Designing an antibody Fv against a Lentilactobacillus LSM domain-containing protein

A phenylalanine on a helix, flanked by methionine and leucine and lying near a run of β-strands, marks this site on an LSM domain-containing protein from Lentilactobacillus. All structures and binding outcomes here are predictions, with no measured affinities behind them.

Target: MTTTSSQFISVLMKAFLHKQMVSVELTDSHLSGSVIGIRDSQLFLQTLDKQITKIPLDQIKSAKVL

Starting Fv: VH: EVQLVESGGGLVQPGGSLRLSCAASGFTFSDYYMSWVRQAPGKGLEWVSVIGNDGSTYYADSVKGRFTISRHNSKNTLYLQMNSLRAEDTAVYYCARVYFQPMVWGQGTTVTVSS VL: DIVMTQSPSFLSASVGDRVTITCRASQGVDNNPLAWYQQKPGKAPKLLIYAFSFLDSGVPSRFSGSGSGTEFTLTISSLQPEDFATYYCQQLDDDSRWTFGQGTKLEIK

Backbone model:
Amino acid sequence: MTTTSSQFISVLMKAFLHKQMVSVELTDSHLSGSVIGIRDSQLFLQTLDKQITKIPLDQIKSAKVL
Amino acid sequence: EVQLVESGGGLVQPGGSLRLSCAASGFTFSDYYMSWVRQAPGKGLEWVSVIGNDGSTYYADSVKGRFTISRHNSKNTLYLQMNSLRAEDTAVYYCARVYFQPMVWGQGTTVTVSS
Amino acid sequence: DIVMTQSPSFLSASVGDRVTITCRASQGVDNNPLAWYQQKPGKAPKLLIYAFSFLDSGVPSRFSGSGSGTEFTLTISSLQPEDFATYYCQQLDDDSRWTFGQGTKLEIK
């Protein structure tokens, strides 16, 4: 985890603890899902189709709880 | 390299108190949730408490009201104040860094509560 | 509250065997990742697998995790002497609590 990505960690951690879904904004798209972990500077997001998507933290523009 | 070093364990009588410390290094302590997990002799792992980097605290029912988790971010130190100790609190107490689900563990400190 | 029950509680196996350990949650919680830990005698637990099936860095590829819903498995494809340990599964409970399975003690013959 880098210091530049820490601004989203509190939001993501609270969503994880409360089993809330998040919306994550990327350069030209949005992804929604449940936070299932962060490892090696990547967010692990389980989308509605139950697939796990790895998103590098430095590609995230914003995150919000849904 | 992440290091977590617990201290403050020892022998204490029922009803007594003990304060555990965990010295952290190798990461930005103030960015992480921290936890205590214990293991009674010959038994499995039991989560005890967690403290968020925002100061929020959570406790297992078995220790609620008796144990207090705290942290001092500028000293990179996690604490567990254990009051009203009982024989069933006898265990190795591990400090753990929590990053979402995965935990990184210290070596443990032994607490023995016995007459 | 979630109760995690592992089976078997105790397992004896030979080097080279394929070993499977099961963890069952008392209720399924959507999007609730499961982790596996290895603990050798006298040592702290060590993370093996997180988020159901992802190996932690440095964990040998003979370890694998799978499962969903209420049933999860840890598999060791070819048991090695250093795999003698107790294995624990872990999930986050609904109340911001972490819950561990009771453990599976693996002995090497």

H: and L: mark the binder's heavy and light chains, and unprefixed residues belong to the target. Numbering runs sequentially along each chain. Each variant is compared with the template, the best design so far.

1. Problem: Is binding preserved, improved or reduced following H:Tyr99 to Met? Solution: Improved, by prediction. In CDR-H3, tyrosine packs against Met1, Ile9 and Ile38, while methionine keeps only the isoleucines. A flexible, nonpolar chain may fit these branched residues better than a rigid ring. This variant becomes the template.

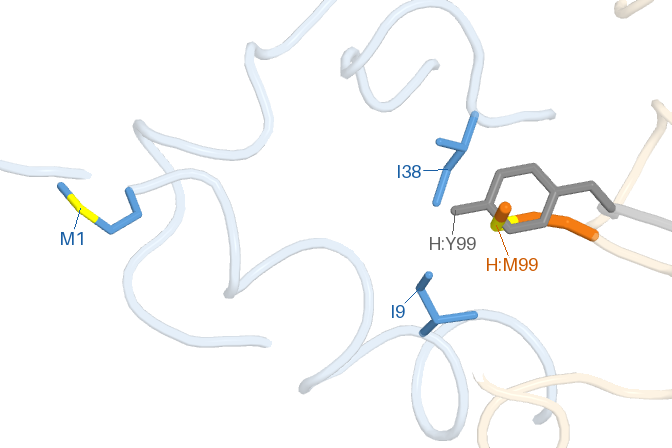
H:Tyr99 to Met beside Met1, Ile9 and Ile38, with the old side chain gray, the new one orange and target residues blue. Throughout, dashed lines are the polar contacts of just the one model drawn; the discussion ignores those that don't recur across predictions.

2. Problem: How does L:Phe52 to Tyr affect the bound state? Solution: The modelled bound state is essentially unaltered. Either ring, in CDR-L2, only grazes Ile36, Gln46 and Ile52, so the hydroxyl seems to add little. L:Asn31 switches its hydrogen bond from Gln46 to Ser34. The template stays.

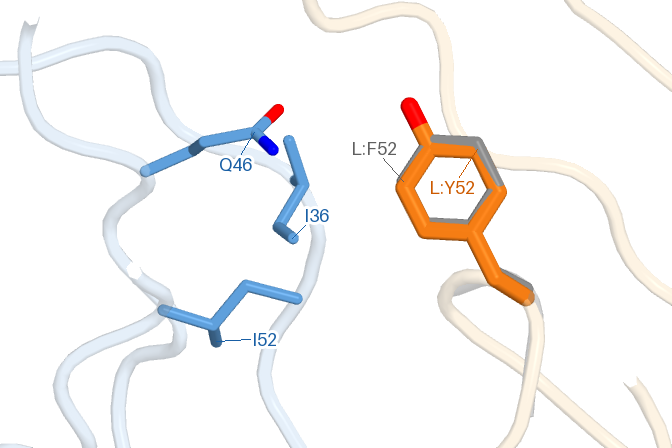
L:Phe52 to Tyr near Ile36, Gln46 and Ile52.

3. Problem: Does the H:Tyr33 to Ala variant lose or gain affinity? Solution: It loses predicted affinity. The CDR-H1 tyrosine covers helix residues Met13 and Leu17, whereas alanine reaches only Met13. H:Met99 also leaves Ile9, and hydrogen bonds to Ser6 and Gln46 disappear. A new salt bridge from L:Asp94 to Lys19 apparently cannot compensate, and tyrosine is kept.

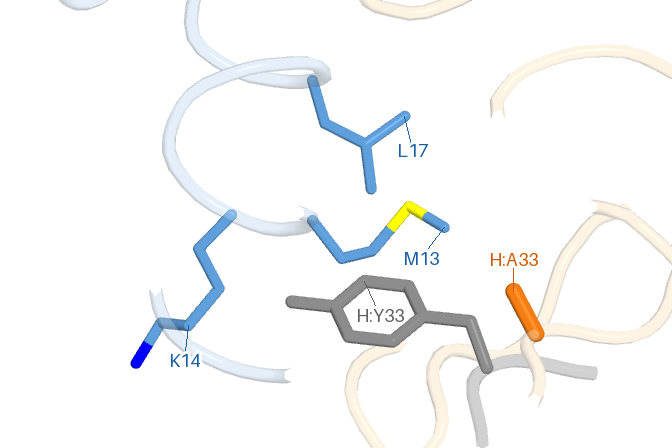
H:Tyr33 to Ala near Met13, Lys14 and Leu17.

4. Problem: What happens to binding in the L:Val29 to Phe variant? Solution: It likely stays put. The CDR-L1 valine rests against Lys19, while phenylalanine finds no lasting partner, suggesting a dispensable contact. L:Asn31 again trades Gln46 for Ser34. Valine remains.

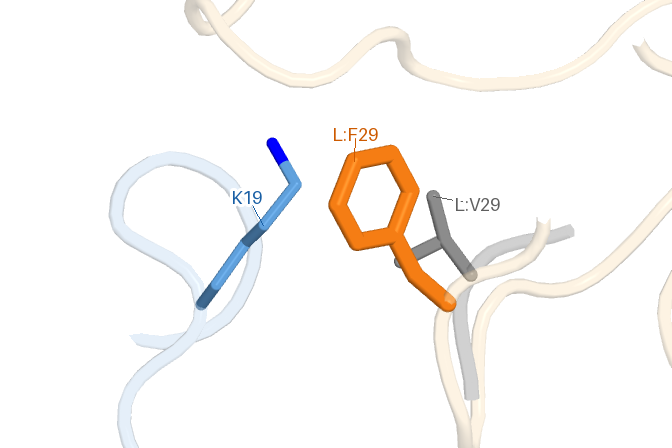
L:Val29 to Phe near Lys19.

5. Problem: Is binding preserved, improved or reduced following H:Val98 to Ile? Solution: Preserved, in the model. Both residues only brush Met13 from CDR-H3, so the extra carbon probably buries little. H:Asp31 loses its hydrogen bond to Ser6 at no evident cost. The template is unchanged.

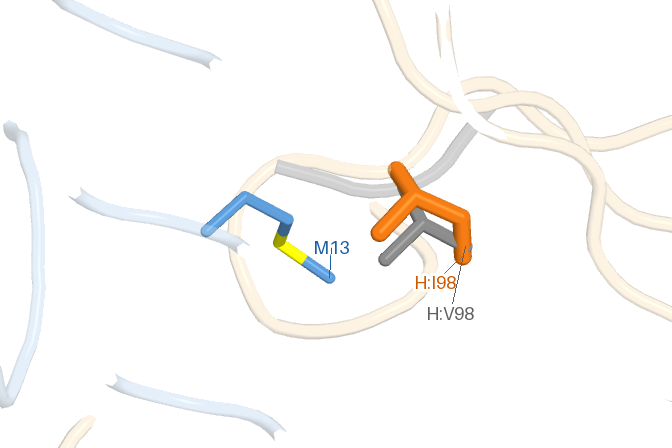
H:Val98 to Ile near Met13.

6. Problem: How would you characterise the impact of H:Phe100 to Tyr on the bound state? Solution: The bound state is predicted to be destabilised. This CDR-H3 phenylalanine sits between the helix (Leu12, Met13, Phe16) and a strand (Val35, Gly37, Ile38). The variant cannot be placed reliably, but a hydroxyl plausibly crowds this nonpolar pocket and lacks a partner there. Phenylalanine stays.

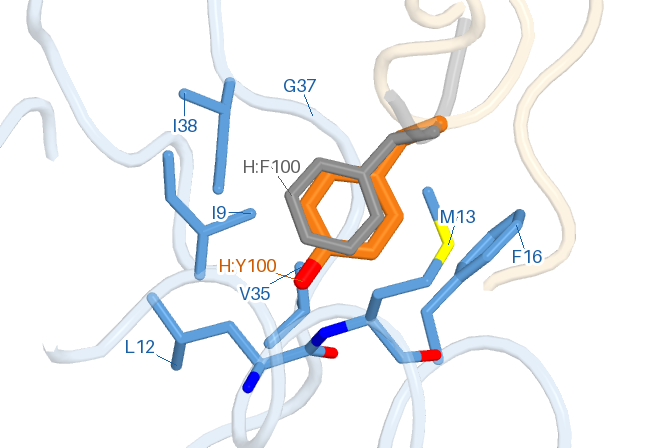
H:Phe100 to Tyr among Leu12, Met13, Phe16, Val35, Gly37 and Ile38.

7. Problem: Does L:Asp30 to Pro lose or gain affinity relative to the template? Solution: Neither gain nor loss is predicted. The CDR-L1 aspartate forms a salt bridge with Lys50, and proline makes no consistent contact. Ion pairs compete with water, which may explain why this one is expendable. The mutation is not carried forward.

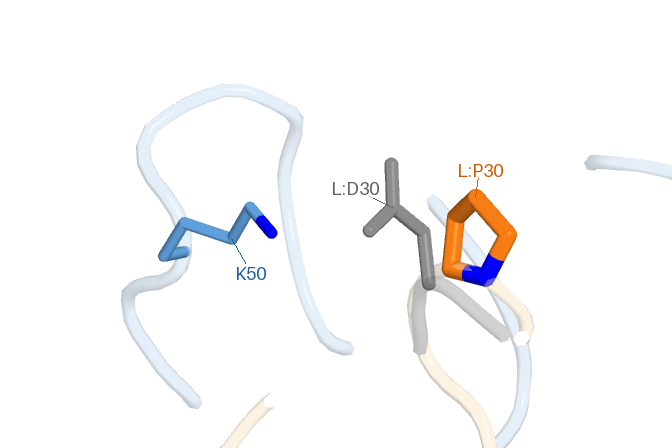
L:Asp30 to Pro near Lys50.

8. Problem: What happens to binding in the H:Phe100 to Lys variant? Solution: It likely goes down, and sharply. No trustworthy binding arrangement emerges to replace the ring's packing between helix and strand. Burying a charge among Met13, Phe16 and Ile38 would mean stripping its water with no counter-charge in return. The template stands.

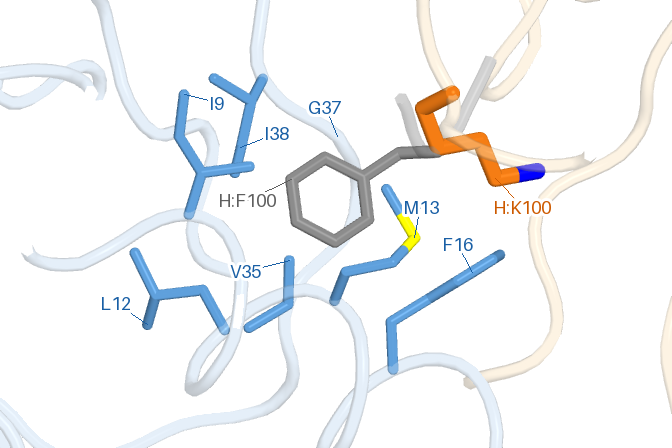
H:Phe100 to Lys among Leu12, Met13, Phe16, Val35, Gly37 and Ile38.

9. Problem: Is binding preserved, improved or reduced following H:Asp31 to Gln? Solution: Predicted binding is preserved. The CDR-H1 aspartate hydrogen-bonds to Ser6, which glutamine merely skims. That bond seems to contribute little, and the template keeps aspartate.

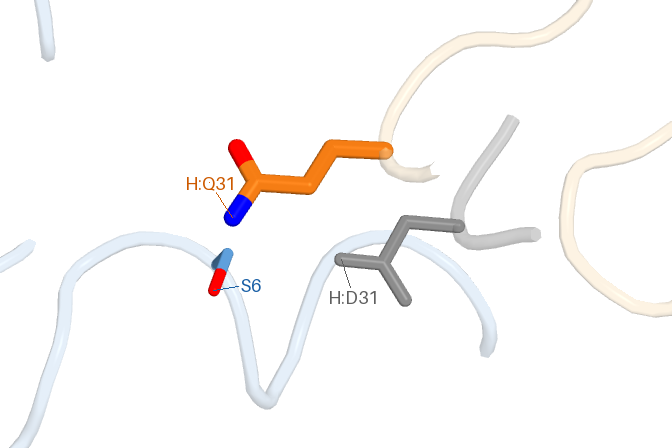
H:Asp31 to Gln near Ser6.

10. Problem: What is the impact of L:Tyr50 to His on the bound state? Solution: The computed bound state is destabilised. This framework tyrosine lies against Arg39 and Phe44, where a broad ring suits both a guanidinium group and an aromatic neighbour. Smaller, more polar histidine may cover them poorly, though the variant's placement is too uncertain to tell. Tyrosine is retained.

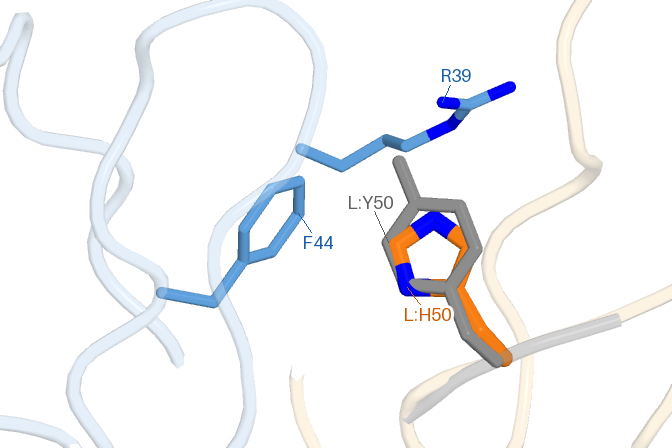
L:Tyr50 to His near Arg39 and Phe44.

11. Problem: Does the L:Leu92 to Ile variant lose or gain affinity? Solution: It is expected to lose affinity. The CDR-L3 leucine contacts Phe16, Leu17 and Lys19, and isoleucine misses Lys19. Since the two are isomers, shape is the probable cause, with branching nearer the backbone fitting less well. Leucine stays.

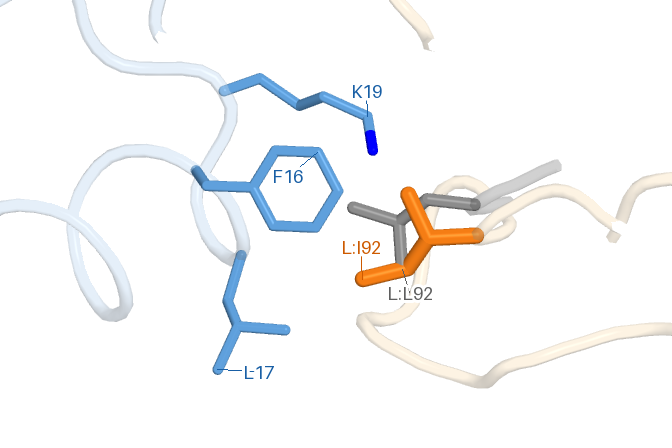
L:Leu92 to Ile near Phe16, Leu17 and Lys19.

12. Problem: What happens to binding in the H:Asp31 to Glu variant? Solution: It likely stays about level. Glutamate keeps the hydrogen bond to Ser6 and adds some packing against it. As with glutamine, the details of this contact appear unimportant, and the template stands.

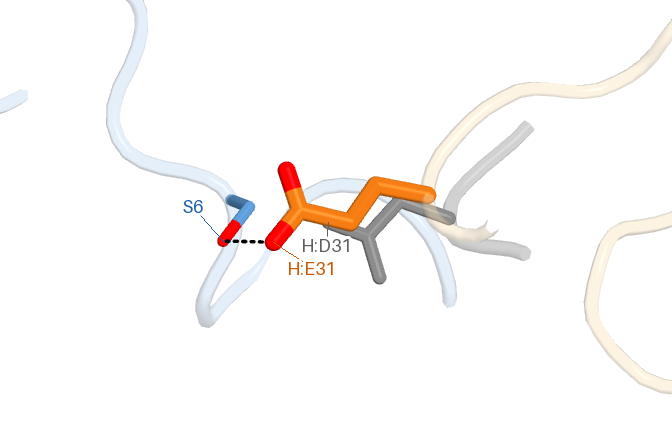
H:Asp31 to Glu near Ser6.

13. Problem: Is binding preserved, improved or reduced following H:Phe100 to Leu? Solution: Greatly improved, by prediction. Leucine keeps Met13, Phe16, Val35, Gly37 and Ile38, giving up Leu12 and gaining Ile36. A compact, branched hydrophobe may settle against the strand better than a flat ring, without the polarity of tyrosine or lysine. The gain comes despite H:Asp31 releasing Ser6 and L:Trp98 leaving Met13. This variant becomes the template.

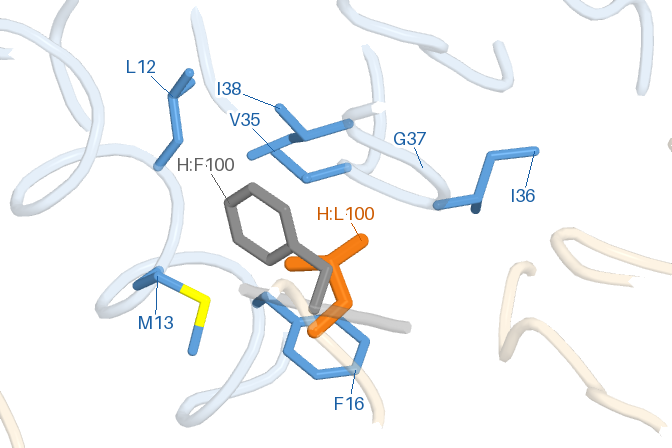
H:Phe100 to Leu among Leu12, Met13, Phe16, Val35, Ile36, Gly37 and Ile38.

14. Problem: How would you characterise the impact of H:Leu100 to Ser on the bound state? Solution: The modelled bound state is destabilised. Serine keeps Phe16 and Gly37 but loses Met13, Val35, Ile36 and Ile38. Small and polar, it presumably leaves the pocket underfilled. Leucine remains.

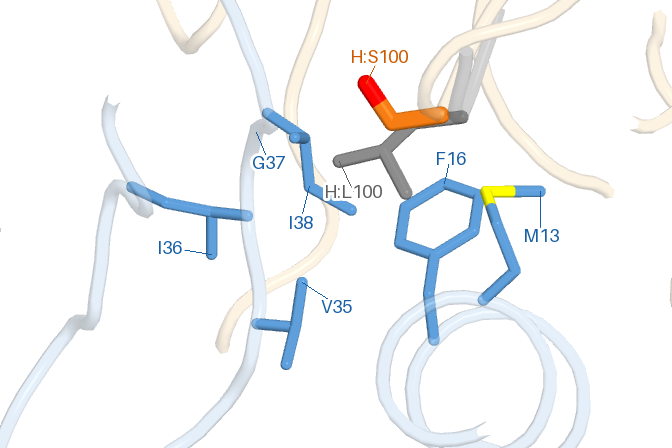
H:Leu100 to Ser among Met13, Phe16, Val35, Ile36, Gly37 and Ile38.

15. Problem: Does H:Met99 to Tyr lose or gain affinity relative to the template? Solution: It loses predicted affinity. Both residues pack against Ile9 and Ile38, and the variant even regains the H:Asp31 bond to Ser6 and L:Leu92 packing on Lys19. The contacts therefore do not explain the loss. Methionine, preferred beside either phenylalanine or leucine at H:100, is kept.

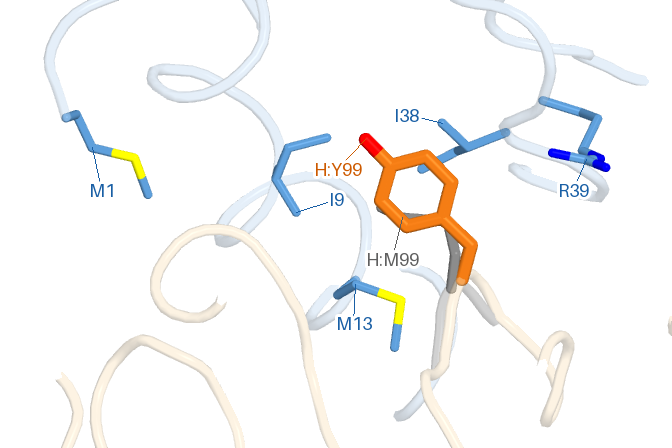
H:Met99 to Tyr near Met1, Ile9, Met13, Ile38 and Arg39.

16. Problem: What happens to binding when H:Tyr33 to Ala is made in the present template? Solution: It likely falls steeply. Alanine loses Leu17 and now scarcely reaches Met13, although H:Asp31 recovers its bond to Ser6. Losses in both templates suggest that this helix face needs a large side chain covering it. Tyrosine stays.

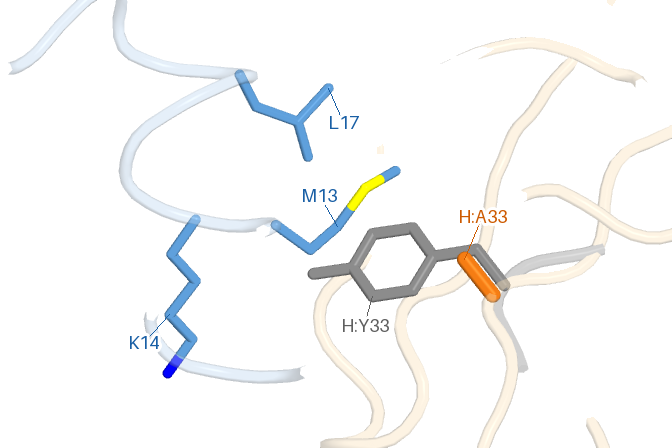
H:Tyr33 to Ala beside Met13, Lys14 and Leu17.

The best design overall is variant 13, which carries H:Tyr99 to Met and H:Phe100 to Leu. It is predicted to bind far better than the starting Fv, with moderate confidence in the modelled interface.

Final Fv: VH: EVQLVESGGGLVQPGGSLRLSCAASGFTFSDYYMSWVRQAPGKGLEWVSVIGNDGSTYYADSVKGRFTISRHNSKNTLYLQMNSLRAEDTAVYYCARVMLQPMVWGQGTTVTVSS VL: DIVMTQSPSFLSASVGDRVTITCRASQGVDNNPLAWYQQKPGKAPKLLIYAFSFLDSGVPSRFSGSGSGTEFTLTISSLQPEDFATYYCQQLDDDSRWTFGQGTKLEIK

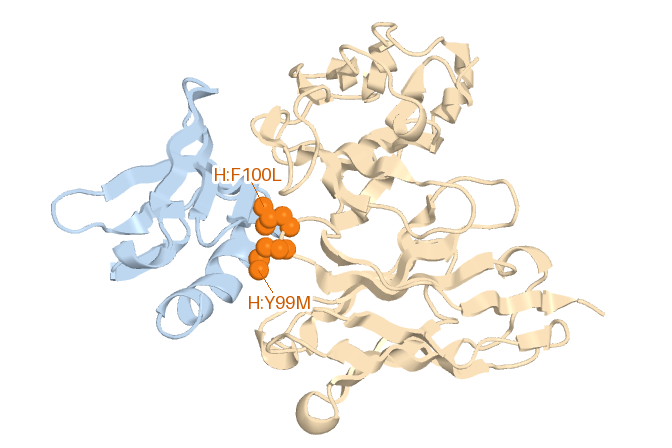
The whole final complex, with the target pale blue, the binder pale orange and side chains that differ from the start as orange spheres.

The predictions favor well-fitted nonpolar packing on this target. The pocket formed by Met13, Phe16 and Val35 through Ile38 prefers a medium-sized aliphatic residue, leucine, at H:100. Beside it, Ile9 and Ile38 prefer flexible methionine at H:99. Met13 and Leu17 want the broad ring of H:Tyr33, Phe16 and Leu17 the shape of L:Leu92, and Arg39 and Phe44 the ring of framework residue L:Tyr50.

Salt bridges from H:Asp54 to Lys14 and L:Asp56 to Arg39 persist in the final model, as does L:Phe54 packing on Phe44, Ile52 and Lys54, but their worth is untested. The mutations tried at H:31, H:98, L:29, L:30 and L:52 make little predicted difference.

The predictions argue against a charge, a hydroxyl or a ring at H:100, and against tyrosine at H:99, alanine at H:33, histidine at L:50 and isoleucine at L:92.